# Fitting a minibinder to a Sulfolobus peptidase A2 domain

A tryptophan, with its broad indole ring and single ring NH, offers a partner both a surface to cover and a hydrogen bond to accept. One sits on a strand of this target, a peptidase A2 domain-containing protein from an unclassified Sulfolobus. The binder is a 73-residue miniprotein. Every structure and every effect on binding described here comes from computation, not experiment.

Target sequence: MSNIKPNLKVFSFSDIMGNKIPLIDVEVECPKYNSWMRIKGLIDSGSRYSLLSEERIKNCFHSSSFLDVVSINGLWRERYKAKIKILENVINISVVSFDMNSINLPIIPEMILGRESVLDKVVMTFYKNNYFSIYID

Starting binder: NRAGDIGPPVPLVFPLSDRRLVAEILDRIAAKAGDPSTEIRVRREGDEIFVLVEGITAAAAADLREIVDEAQQ

Predicted complex (target, then binder):
């Protein structure tokens, strides 16, 4: 029997009060506990950076994961290297620590999947307002 | 240099444990400087964080040092 690795998955938008939101479950490595956190991620190609809950970073990341400090809309925030799991693939990314409660959405995600760096490592396809897919080659 | 002239670059060094403090200090610098010519670069080397602030006046550099001193006690 051959091994089958999924490299394409199709998702429905989350329908929240009539708003179609591209939310997915992602697993983010928690180095302090050698475990994986399952959290809600919002796909946002309009965001340069991927953002992660500052509370999750404070509780789960070692200082050795720290990369630098970057500016987001005039606010300076810590950036960390991280590992996520999408489609059973572990991907090395960077995330910026951010107060996710400051985001004005009906549901507050714990992560923003932005261009640097999640969306720069996958292929996204949107099928109107019905479905979207993620492909990793 | 006179207080209104752009002064030399200002280097700052912090231990890695102060990384959150660095972000807070940079927020305060950015809020106070307000000058688009001000450039801030941050890099980590081992257990230290190096910050270089360029394009600020001698007066702003003095304010920056007070901000850093206040934040570190």
């Amino acid at each position: 029997m051959s091994n089958i690795k999924p490299n394409l998955k199709v998702f429905s938008f989350s329908d929240i009060m009539g708003n179609k939101i591209p939310l997915i479950d992602v697993e983010v490595e928690c180095p302090k506990y050698n475990s994986w956190m399952r959290i809600k991620g919002l796909i946002d190609s309009g965001s340069r950076y991927s953002l992660l809950s500052e509370e999750r970073i404070k509780n789960c990341f070692h200082s050795s994961s720290f990369l630098d400090v970057v500016s987001i809309n005039g606010l300076w925030r810590e950036r960390y290297k991280a590992k996520i799991k999408i489609l059973e693939n572990v991907i090395n990314i960077s995330v910026v620590s951010f107060d996710m409660n400051s985001i004005n959405l009906p549901i507050i995600p714990e992560m923003i999947l932005g261009r640097e760096s999640v969306l720069d490592k996958v292929v996204m396809t949107f099928y109107k307002n019905n479905y979207f897919s993620i492909y990793i080659d | 240099n006179r207080a209104g002239d752009i002064g030399p670059p200002v280097p700052l060094v912090f231990p890695l444990s102060d990384r959150r403090l660095v972000a807070e200090i940079l927020d305060r610098i950015a809020a106070k400087a307000g000058d688009p010519s001000t450039e801030i670069r941050v890099r980590r080397e081992g257990d230290e964080i190096f910050v270089l602030v360029e394009g600020i006046t001698a007066a702003a550099a003095a304010d920056l040092r007070e901000i850093v001193d206040e934040a570190q006690q």

Each mutant is made from, and compared with, the best design so far, called the reference. The first reference is the starting binder, which has no reliably modelled position on the target.

## Mutant 1

Under Arg20Gln, Ala23Leu, Leu26Phe and Ile40Val, predicted binding is worse. Three mutations lie in the binder's first helix and the last in its second strand. Neither mutant nor reference docks reliably, so contacts cannot explain the decline.

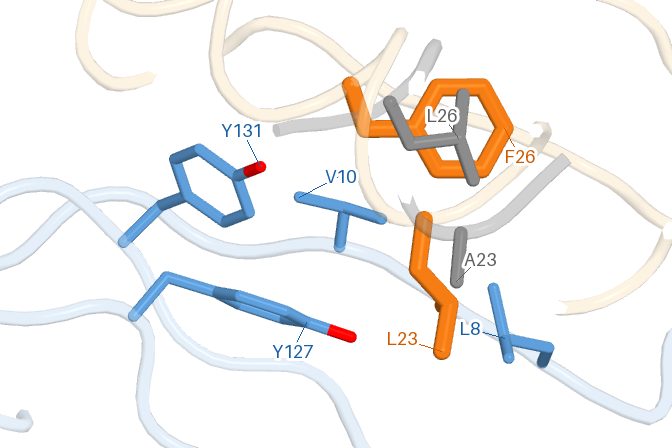
Leu26Phe and Ala23Leu near target Leu8, Val10, Tyr127 and Tyr131, with the old binder laid onto the new pose, old side chains gray, new ones orange and target residues blue. In every panel, a dashed line is a polar contact in that particular model; some don't hold up in repeat predictions, and the text doesn't count them.

## Mutant 2

With Ala23Val and Ile40Val, predicted binding holds roughly steady. A defined complex nevertheless appears: binder Val23 lies against target Val69, Trp76 and Arg77, and binder Val40 also meets Trp76. Small branched side chains seem to suit this largely nonpolar patch, but the starting binder remains the reference.

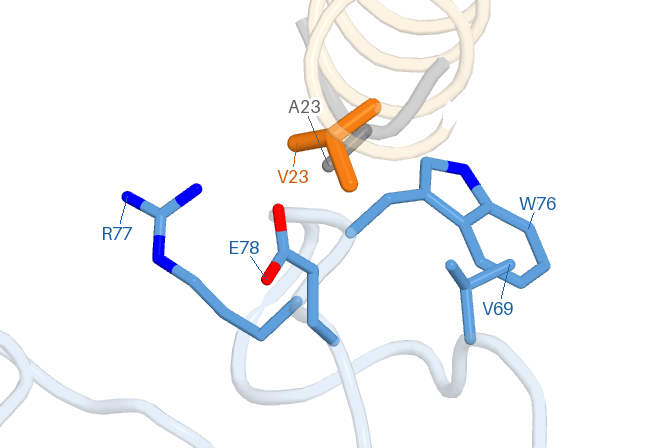
Ala23Val beside target Val69, Trp76, Arg77 and Glu78.

## Mutant 3

The computed effect of Leu26Ser and Ile49Gln on binding is a reduction. Both make a hydrophobic position polar, in the first helix and third strand respectively. This could cost nonpolar packing, though there is no trustworthy complex in which to check.

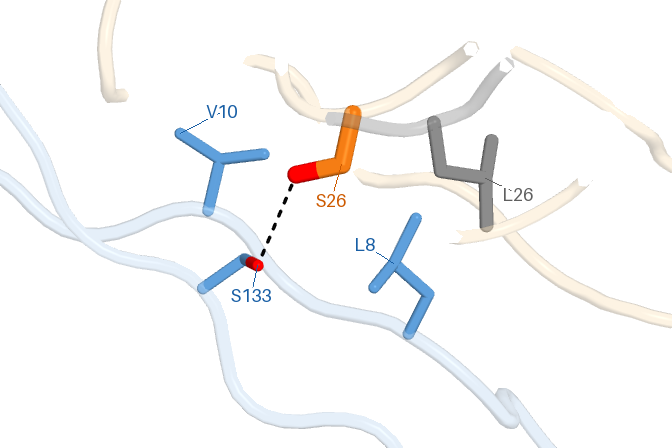
Leu26Ser near target Leu8, Val10 and Ser133, with the old binder laid onto the new pose.

## Mutant 4

One would expect the Leu16Tyr and Leu26Met mutant to bind more weakly than the reference. A loop leucine becomes aromatic and a helix leucine more flexible. The binder's placement stays uncertain, leaving the cause open.

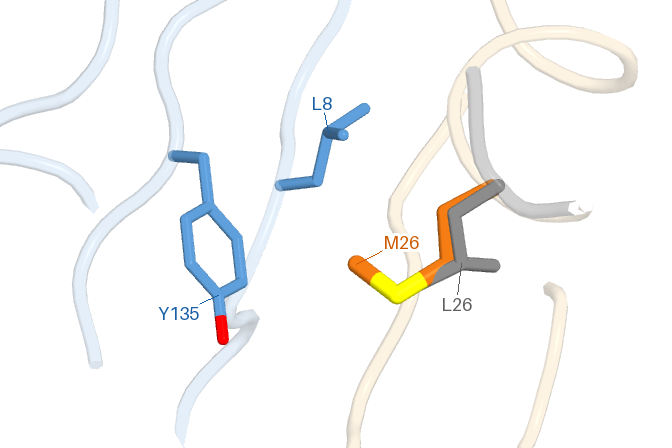
Leu26Met near target Leu8 and Tyr135, with the old binder laid onto the new pose.

## Mutant 5

With Ala23Val, Asp27Asn, Ala30Ser and Lys32Ala, the binder is expected to bind more tightly. The previously unplaced helix now presents successive turns to target Trp76. Binder Val23 touches Trp76, Arg77 and Glu78; Asn27 rests against Leu75 and Trp76 and hydrogen-bonds to the tryptophan's backbone; Ser30 also hydrogen-bonds to Trp76. Ala32 makes no lasting contact.

The new hydrogen bonds plausibly fix the helix against the target strand, although no single mutation can take the credit. All four are carried into the new reference.

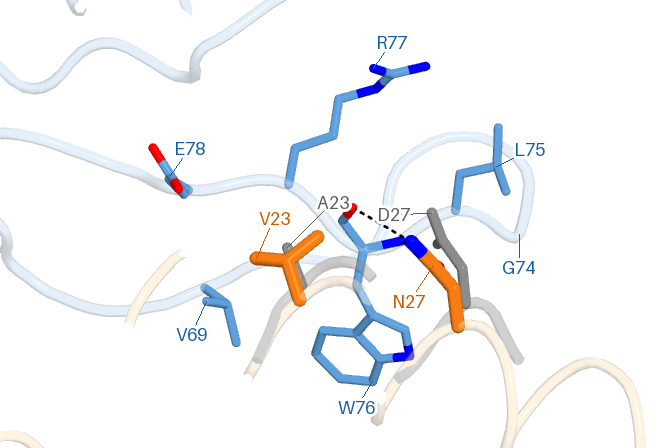
Asp27Asn and Ala23Val along target Val69 and Gly74 through Glu78.

## Mutant 6

Under Arg20Asn and Arg44Gln, modelled binding is worse. In the reference, binder Arg20 forms a salt bridge with target Glu78, while Arg44, on the second strand, lies against Ser64 and Phe66 and hydrogen-bonds to their backbones. The shorter, neutral amides probably substitute poorly, and the mutant has no dependable placement.

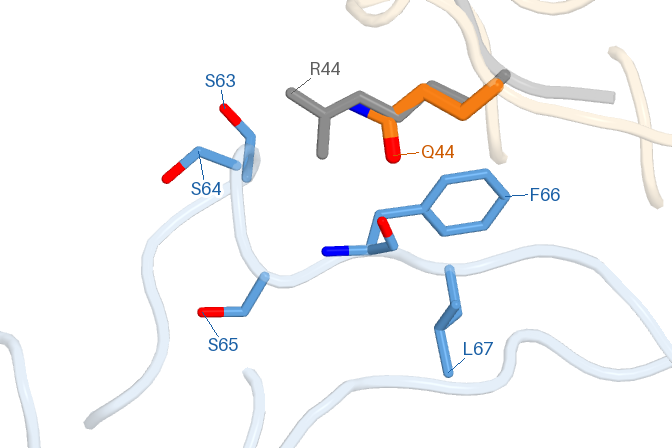
Arg44Gln beside target Ser63 through Leu67.

## Mutant 7

With Pro9Arg and Ala33His, predicted binding improves. Neither binder position, one in a loop and one in the first helix, touches the target steadily before or after, and binder Asn27 loses its contact with target Leu75. The contacts do not explain the gain. Both mutations join the reference.

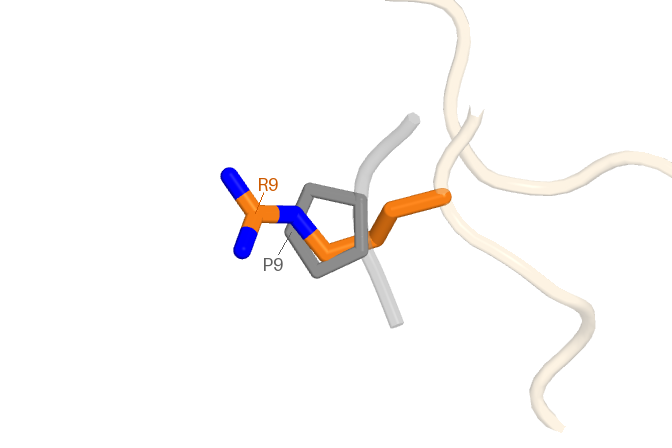
Pro9Arg, with no target residue close enough to be drawn.

## Mutant 8

The predicted effect of Val23Ile, Asn27Arg, Ser30Ala and Val42Pro is a large reduction in binding. The binder's hydrogen-bonding Asn27 and Ser30 are both replaced, and Val23 grows beside target Trp76. Proline may also distort the strand where binder Val42 met target Val69. Any of these could account for the loss of a defined complex.

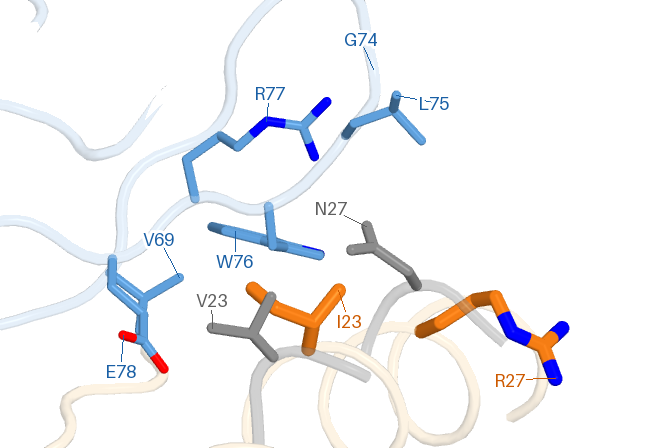
Val23Ile and Asn27Arg beside target Val69, Trp76 and neighbouring residues.

## Mutant 9

One would expect the Arg19Ile and Asn27Ala mutant to bind far more weakly. Binder Arg19 had lain against target Ser63 and Phe66 and hydrogen-bonded to Tyr80, while Asn27 bonded to the Trp76 backbone. Neither replacement side chain can form such bonds, and the model no longer places the binder with certainty.

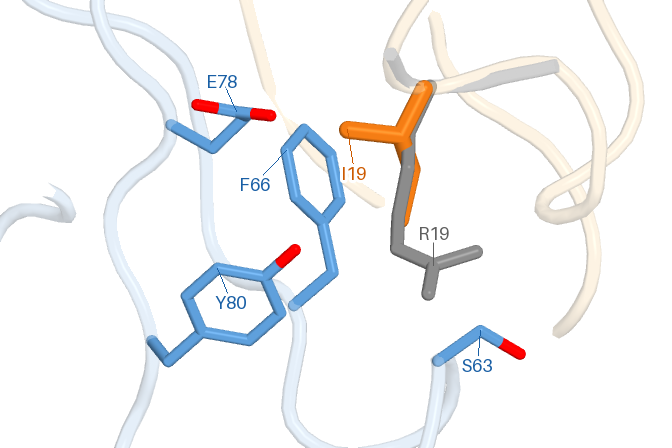
Arg19Ile among target Ser63, Phe66, Glu78 and Tyr80.

## Mutant 10

With Leu16Met and Asn27Ala, the binder is expected to bind much less tightly. Its loop residue Leu16 had covered target Ser63 and Phe66, and docking is now unreliable. Methionine preserves hydrophobic character, so suspicion falls on the missing Asn27 amide, shared with the previous mutant, though that change is not isolated.

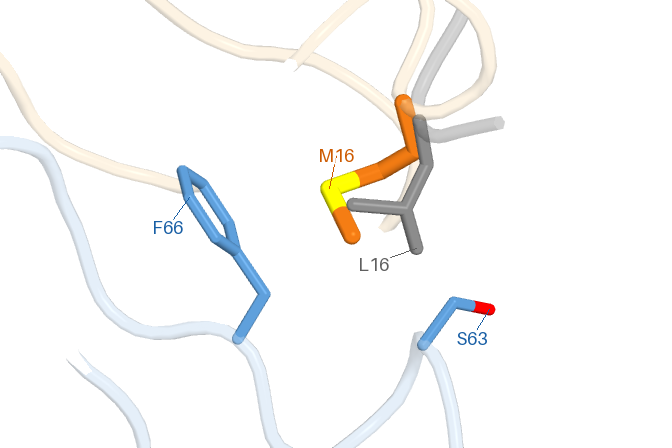
Leu16Met beside target Ser63 and Phe66.

## Mutant 11

Under Arg19Leu, Arg20Tyr, Val23Trp and Asn27Phe, predicted binding is far worse. The helix gives up the side chains that bonded to target Tyr80, Glu78 and Trp76, and gains three bulky rings. No clear complex remains, suggesting that added hydrophobic bulk cannot stand in for close fit and polar pairing.

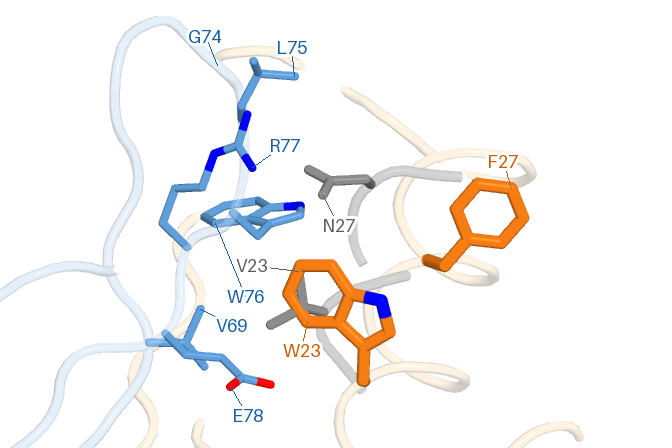
Asn27Phe and Val23Trp beside target Val69 and Gly74 through Glu78.

## Mutant 12

With Arg20Tyr and Arg44Gln, modelled binding weakens. Binder Tyr20 still touches target Glu78 but forms no salt bridge. Gln44 still touches Phe66 but loses Ser64 and both backbone hydrogen bonds. The binder stays docked, so the missing polar interactions are the likely cost.

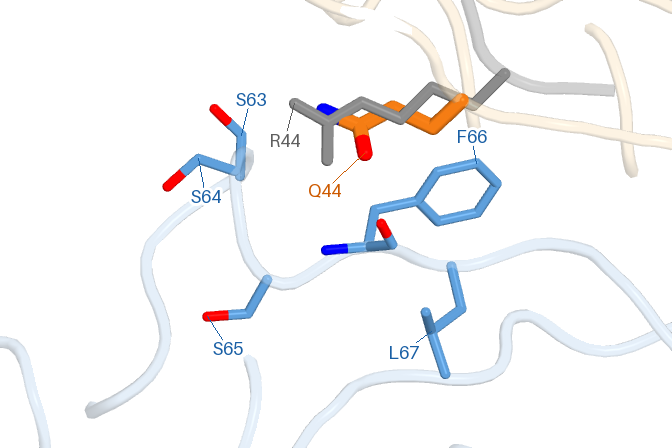
Arg44Gln next to target Ser63, Ser64, Ser65, Phe66 and Leu67.

## Mutant 13

The computed effect of Arg20Trp and Val23His on binding is a large reduction. The charge facing target Glu78 disappears, and a polar ring replaces the valine nestled against Val69, Trp76 and Arg77. Crowding may compound the lost salt bridge, but the complex is too uncertain to show it.

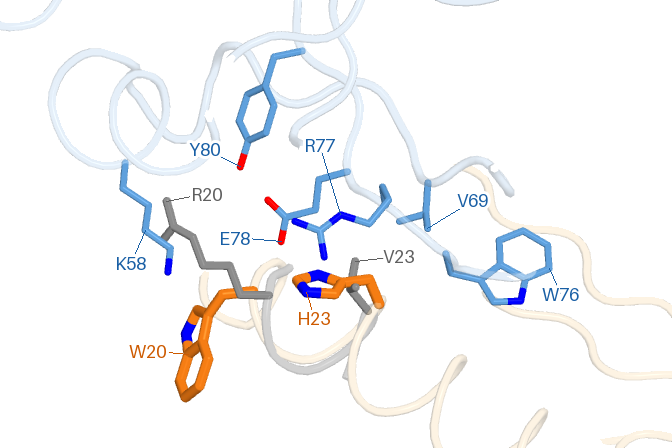
Val23His and Arg20Trp near target Val69, Trp76, Arg77 and Glu78.

## Mutant 14

One would expect the Arg20Gln and Val23Ile mutant to bind far more weakly. Glutamine cannot pair ionically with target Glu78, isoleucine adds a carbon beside Trp76, and the binder loses its defined position. Mutants 6 and 12 give up Arg20 at smaller cost, hinting that position 23 has little room to spare.

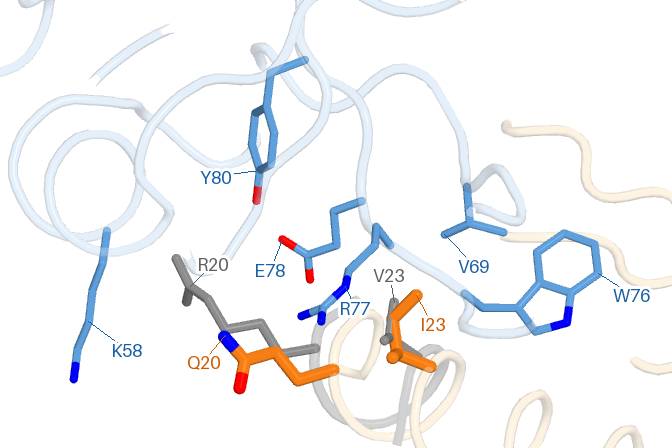
Val23Ile and Arg20Gln near target Val69, Trp76, Arg77 and Glu78.

## Mutant 15

With Arg20Gly and Leu26Ile, the binder is expected to bind less tightly. Binder Gly20 hardly reaches target Glu78, and Arg19 takes over the salt bridge. Ile26 meets Trp76 as leucine did, but Val23 trades its Trp76 contact for Glu78, and Ser30 loses its hydrogen bond. The helix seems to shift, perhaps because both new residues favor helices less.

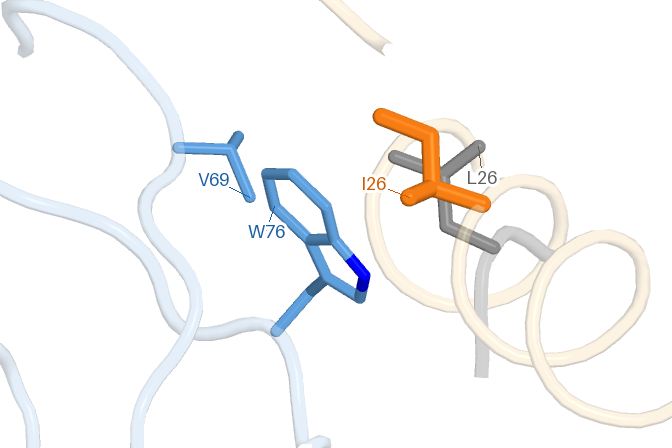
Leu26Ile beside target Val69 and Trp76.

## Mutant 16

Under Ile40Val and Arg44Lys, predicted binding is far better. Binder Val40 keeps the contact with target Trp76. Lys44 no longer rests against Ser64 but still touches Phe66 and hydrogen-bonds to both backbones, as suits a charged donor facing carbonyl oxygens. Elsewhere, binder Arg19 gains a salt bridge with Glu78, and Val22 reaches Val69.

The two slimmer side chains may let the binder seat more closely, though their contributions cannot be separated. Both are carried into the reference.

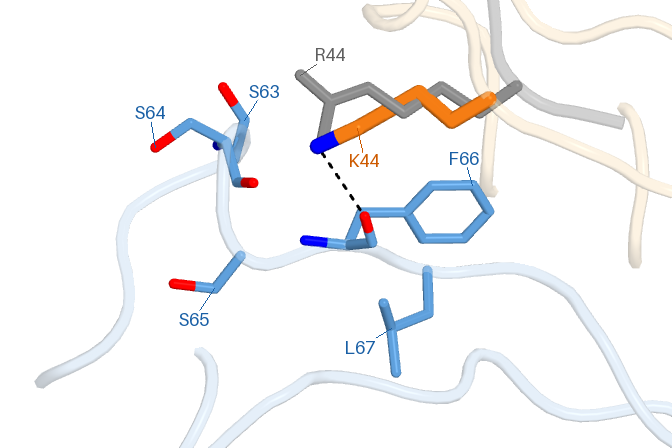
Arg44Lys beside target Ser63 through Leu67.

## Mutant 17

With Arg19Pro, His33Val, Asp35Ser and Val40Ile, predicted binding weakens sharply. Binder Pro19 still touches target Ser63 and Phe66 but loses the bonds to Glu78 and Tyr80. In the loop, Ser35 loses aspartate's hydrogen bonds to Ser71 and Trp76 and its contact with Gly74. Ile40 still meets Trp76, and position 33 remains out of contact.

Packing also rearranges, with binder Val22 and Val23 leaving Val69 and Leu26 reaching it. A new backbone hydrogen bond from Leu16 to Ser63 apparently cannot offset the polar losses.

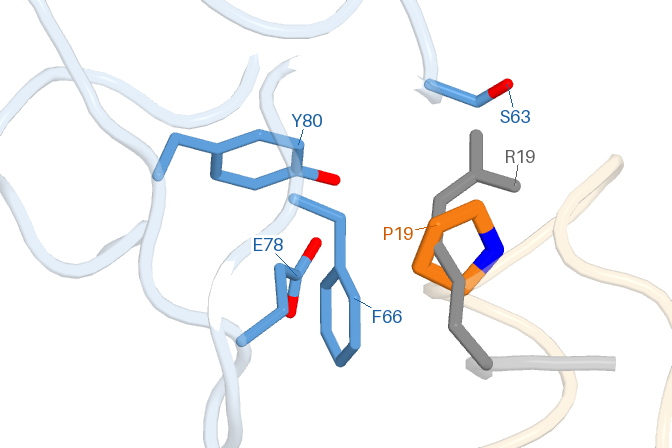
Arg19Pro among target Ser63, Phe66, Glu78 and Tyr80.

## Mutant 18

The modelled effect of Val23Lys, Ser37Asp, Val42Ile and Ile49Thr is a large reduction in binding. Charges arrive at binder positions 23 and 37, both of which touched target Trp76. Position 42 grows beside Asp68 and Val69, while position 49 becomes smaller and polar beside Phe66. The binder no longer docks reliably, plausibly because charged groups are costly to bury against the indole.

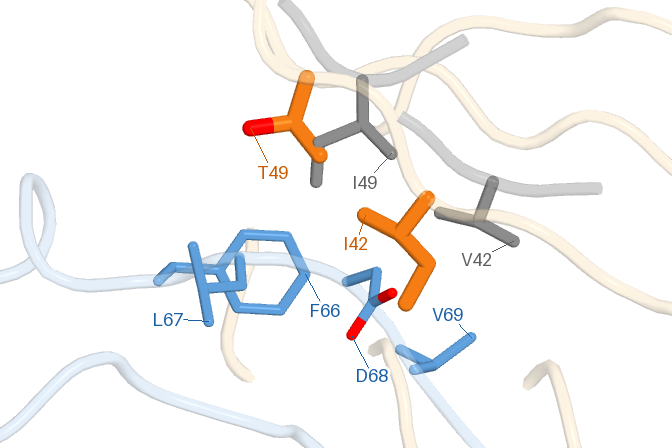
Val42Ile and Ile49Thr near target Phe66 through Val69, with the mutant laid onto the reference's pose.

## Mutant 19

One would expect the Ser30Ala, Val40Ile, Lys44Gln and Glu54Arg mutant to bind far more weakly. Binder Ala30 only grazes target Trp76, with no hydrogen bond, and Gln44 touches Phe66 without the backbone bonds. Ile40 keeps its Trp76 contact, while loop position 54 has no steady partner either way.

Binder Asn27 and Val42 pick up Leu75 and Phe66, but the Arg19 salt bridge and the Val22 contact with Val69 disappear. Both were gained in mutant 16, which points again to positions 40 and 44.

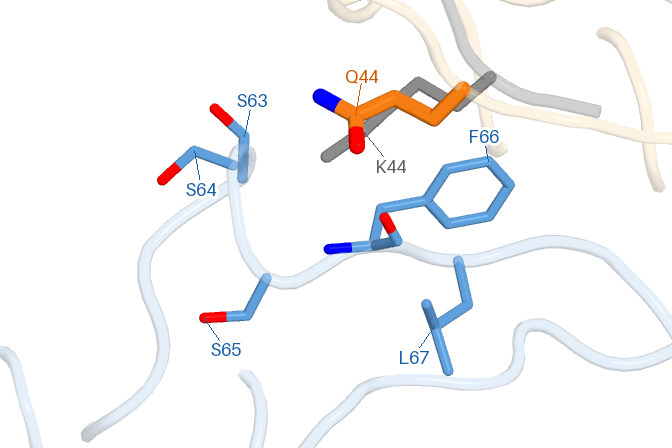
Lys44Gln beside target Ser63 through Leu67.

## What the target asks of a binder

Mutant 16 is the best design overall, with a confidently modelled interface and far better predicted binding than the start. It carries Pro9Arg, Ala23Val, Asp27Asn, Ala30Ser, Lys32Ala, Ala33His, Ile40Val and Arg44Lys.

Final binder: NRAGDIGPRVPLVFPLSDRRLVVEILNRISAAHGDPSTEVRVRKEGDEIFVLVEGITAAAAADLREIVDEAQQ

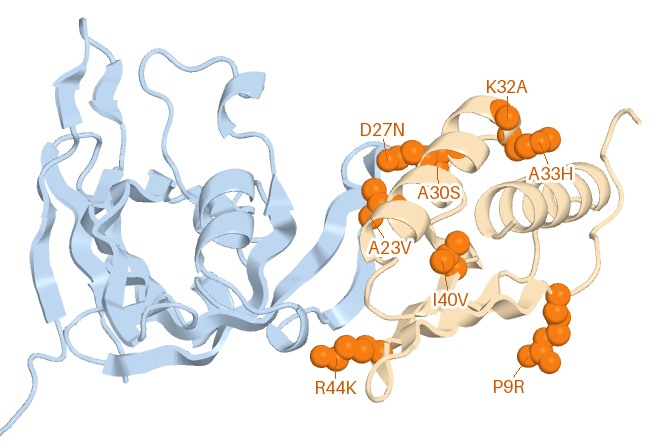
The whole final complex, target pale blue and binder pale orange, with side chains that differ from the start as orange spheres.

The predictions favor a binder that surrounds target Trp76. Binder Val23, Leu26, Pro36, Ser37 and Val40 supply compact, uncharged packing, while Asn27, Ser30 and Asp35 supply hydrogen bonds. Alongside, valines at 22, 23 and 42 cover target Val69, and Leu16 and Ile49 cover Phe66.

They also favor long, positively charged side chains at two binder positions: Arg19, reaching target Glu78 and Tyr80, and Lys44, bonding to the backbone of Ser64 and Phe66. Arg20 pairs with Glu78 in earlier references, and every mutant replacing it fares worse.

The changes to avoid, on these predictions, are anything larger than valine at 23, loss of the hydrogen-bonding groups at 27, 30 and 35, and neutral residues at 19 or 44. Because mutations always come in combination, the evidence supports this overall pattern more firmly than any single choice.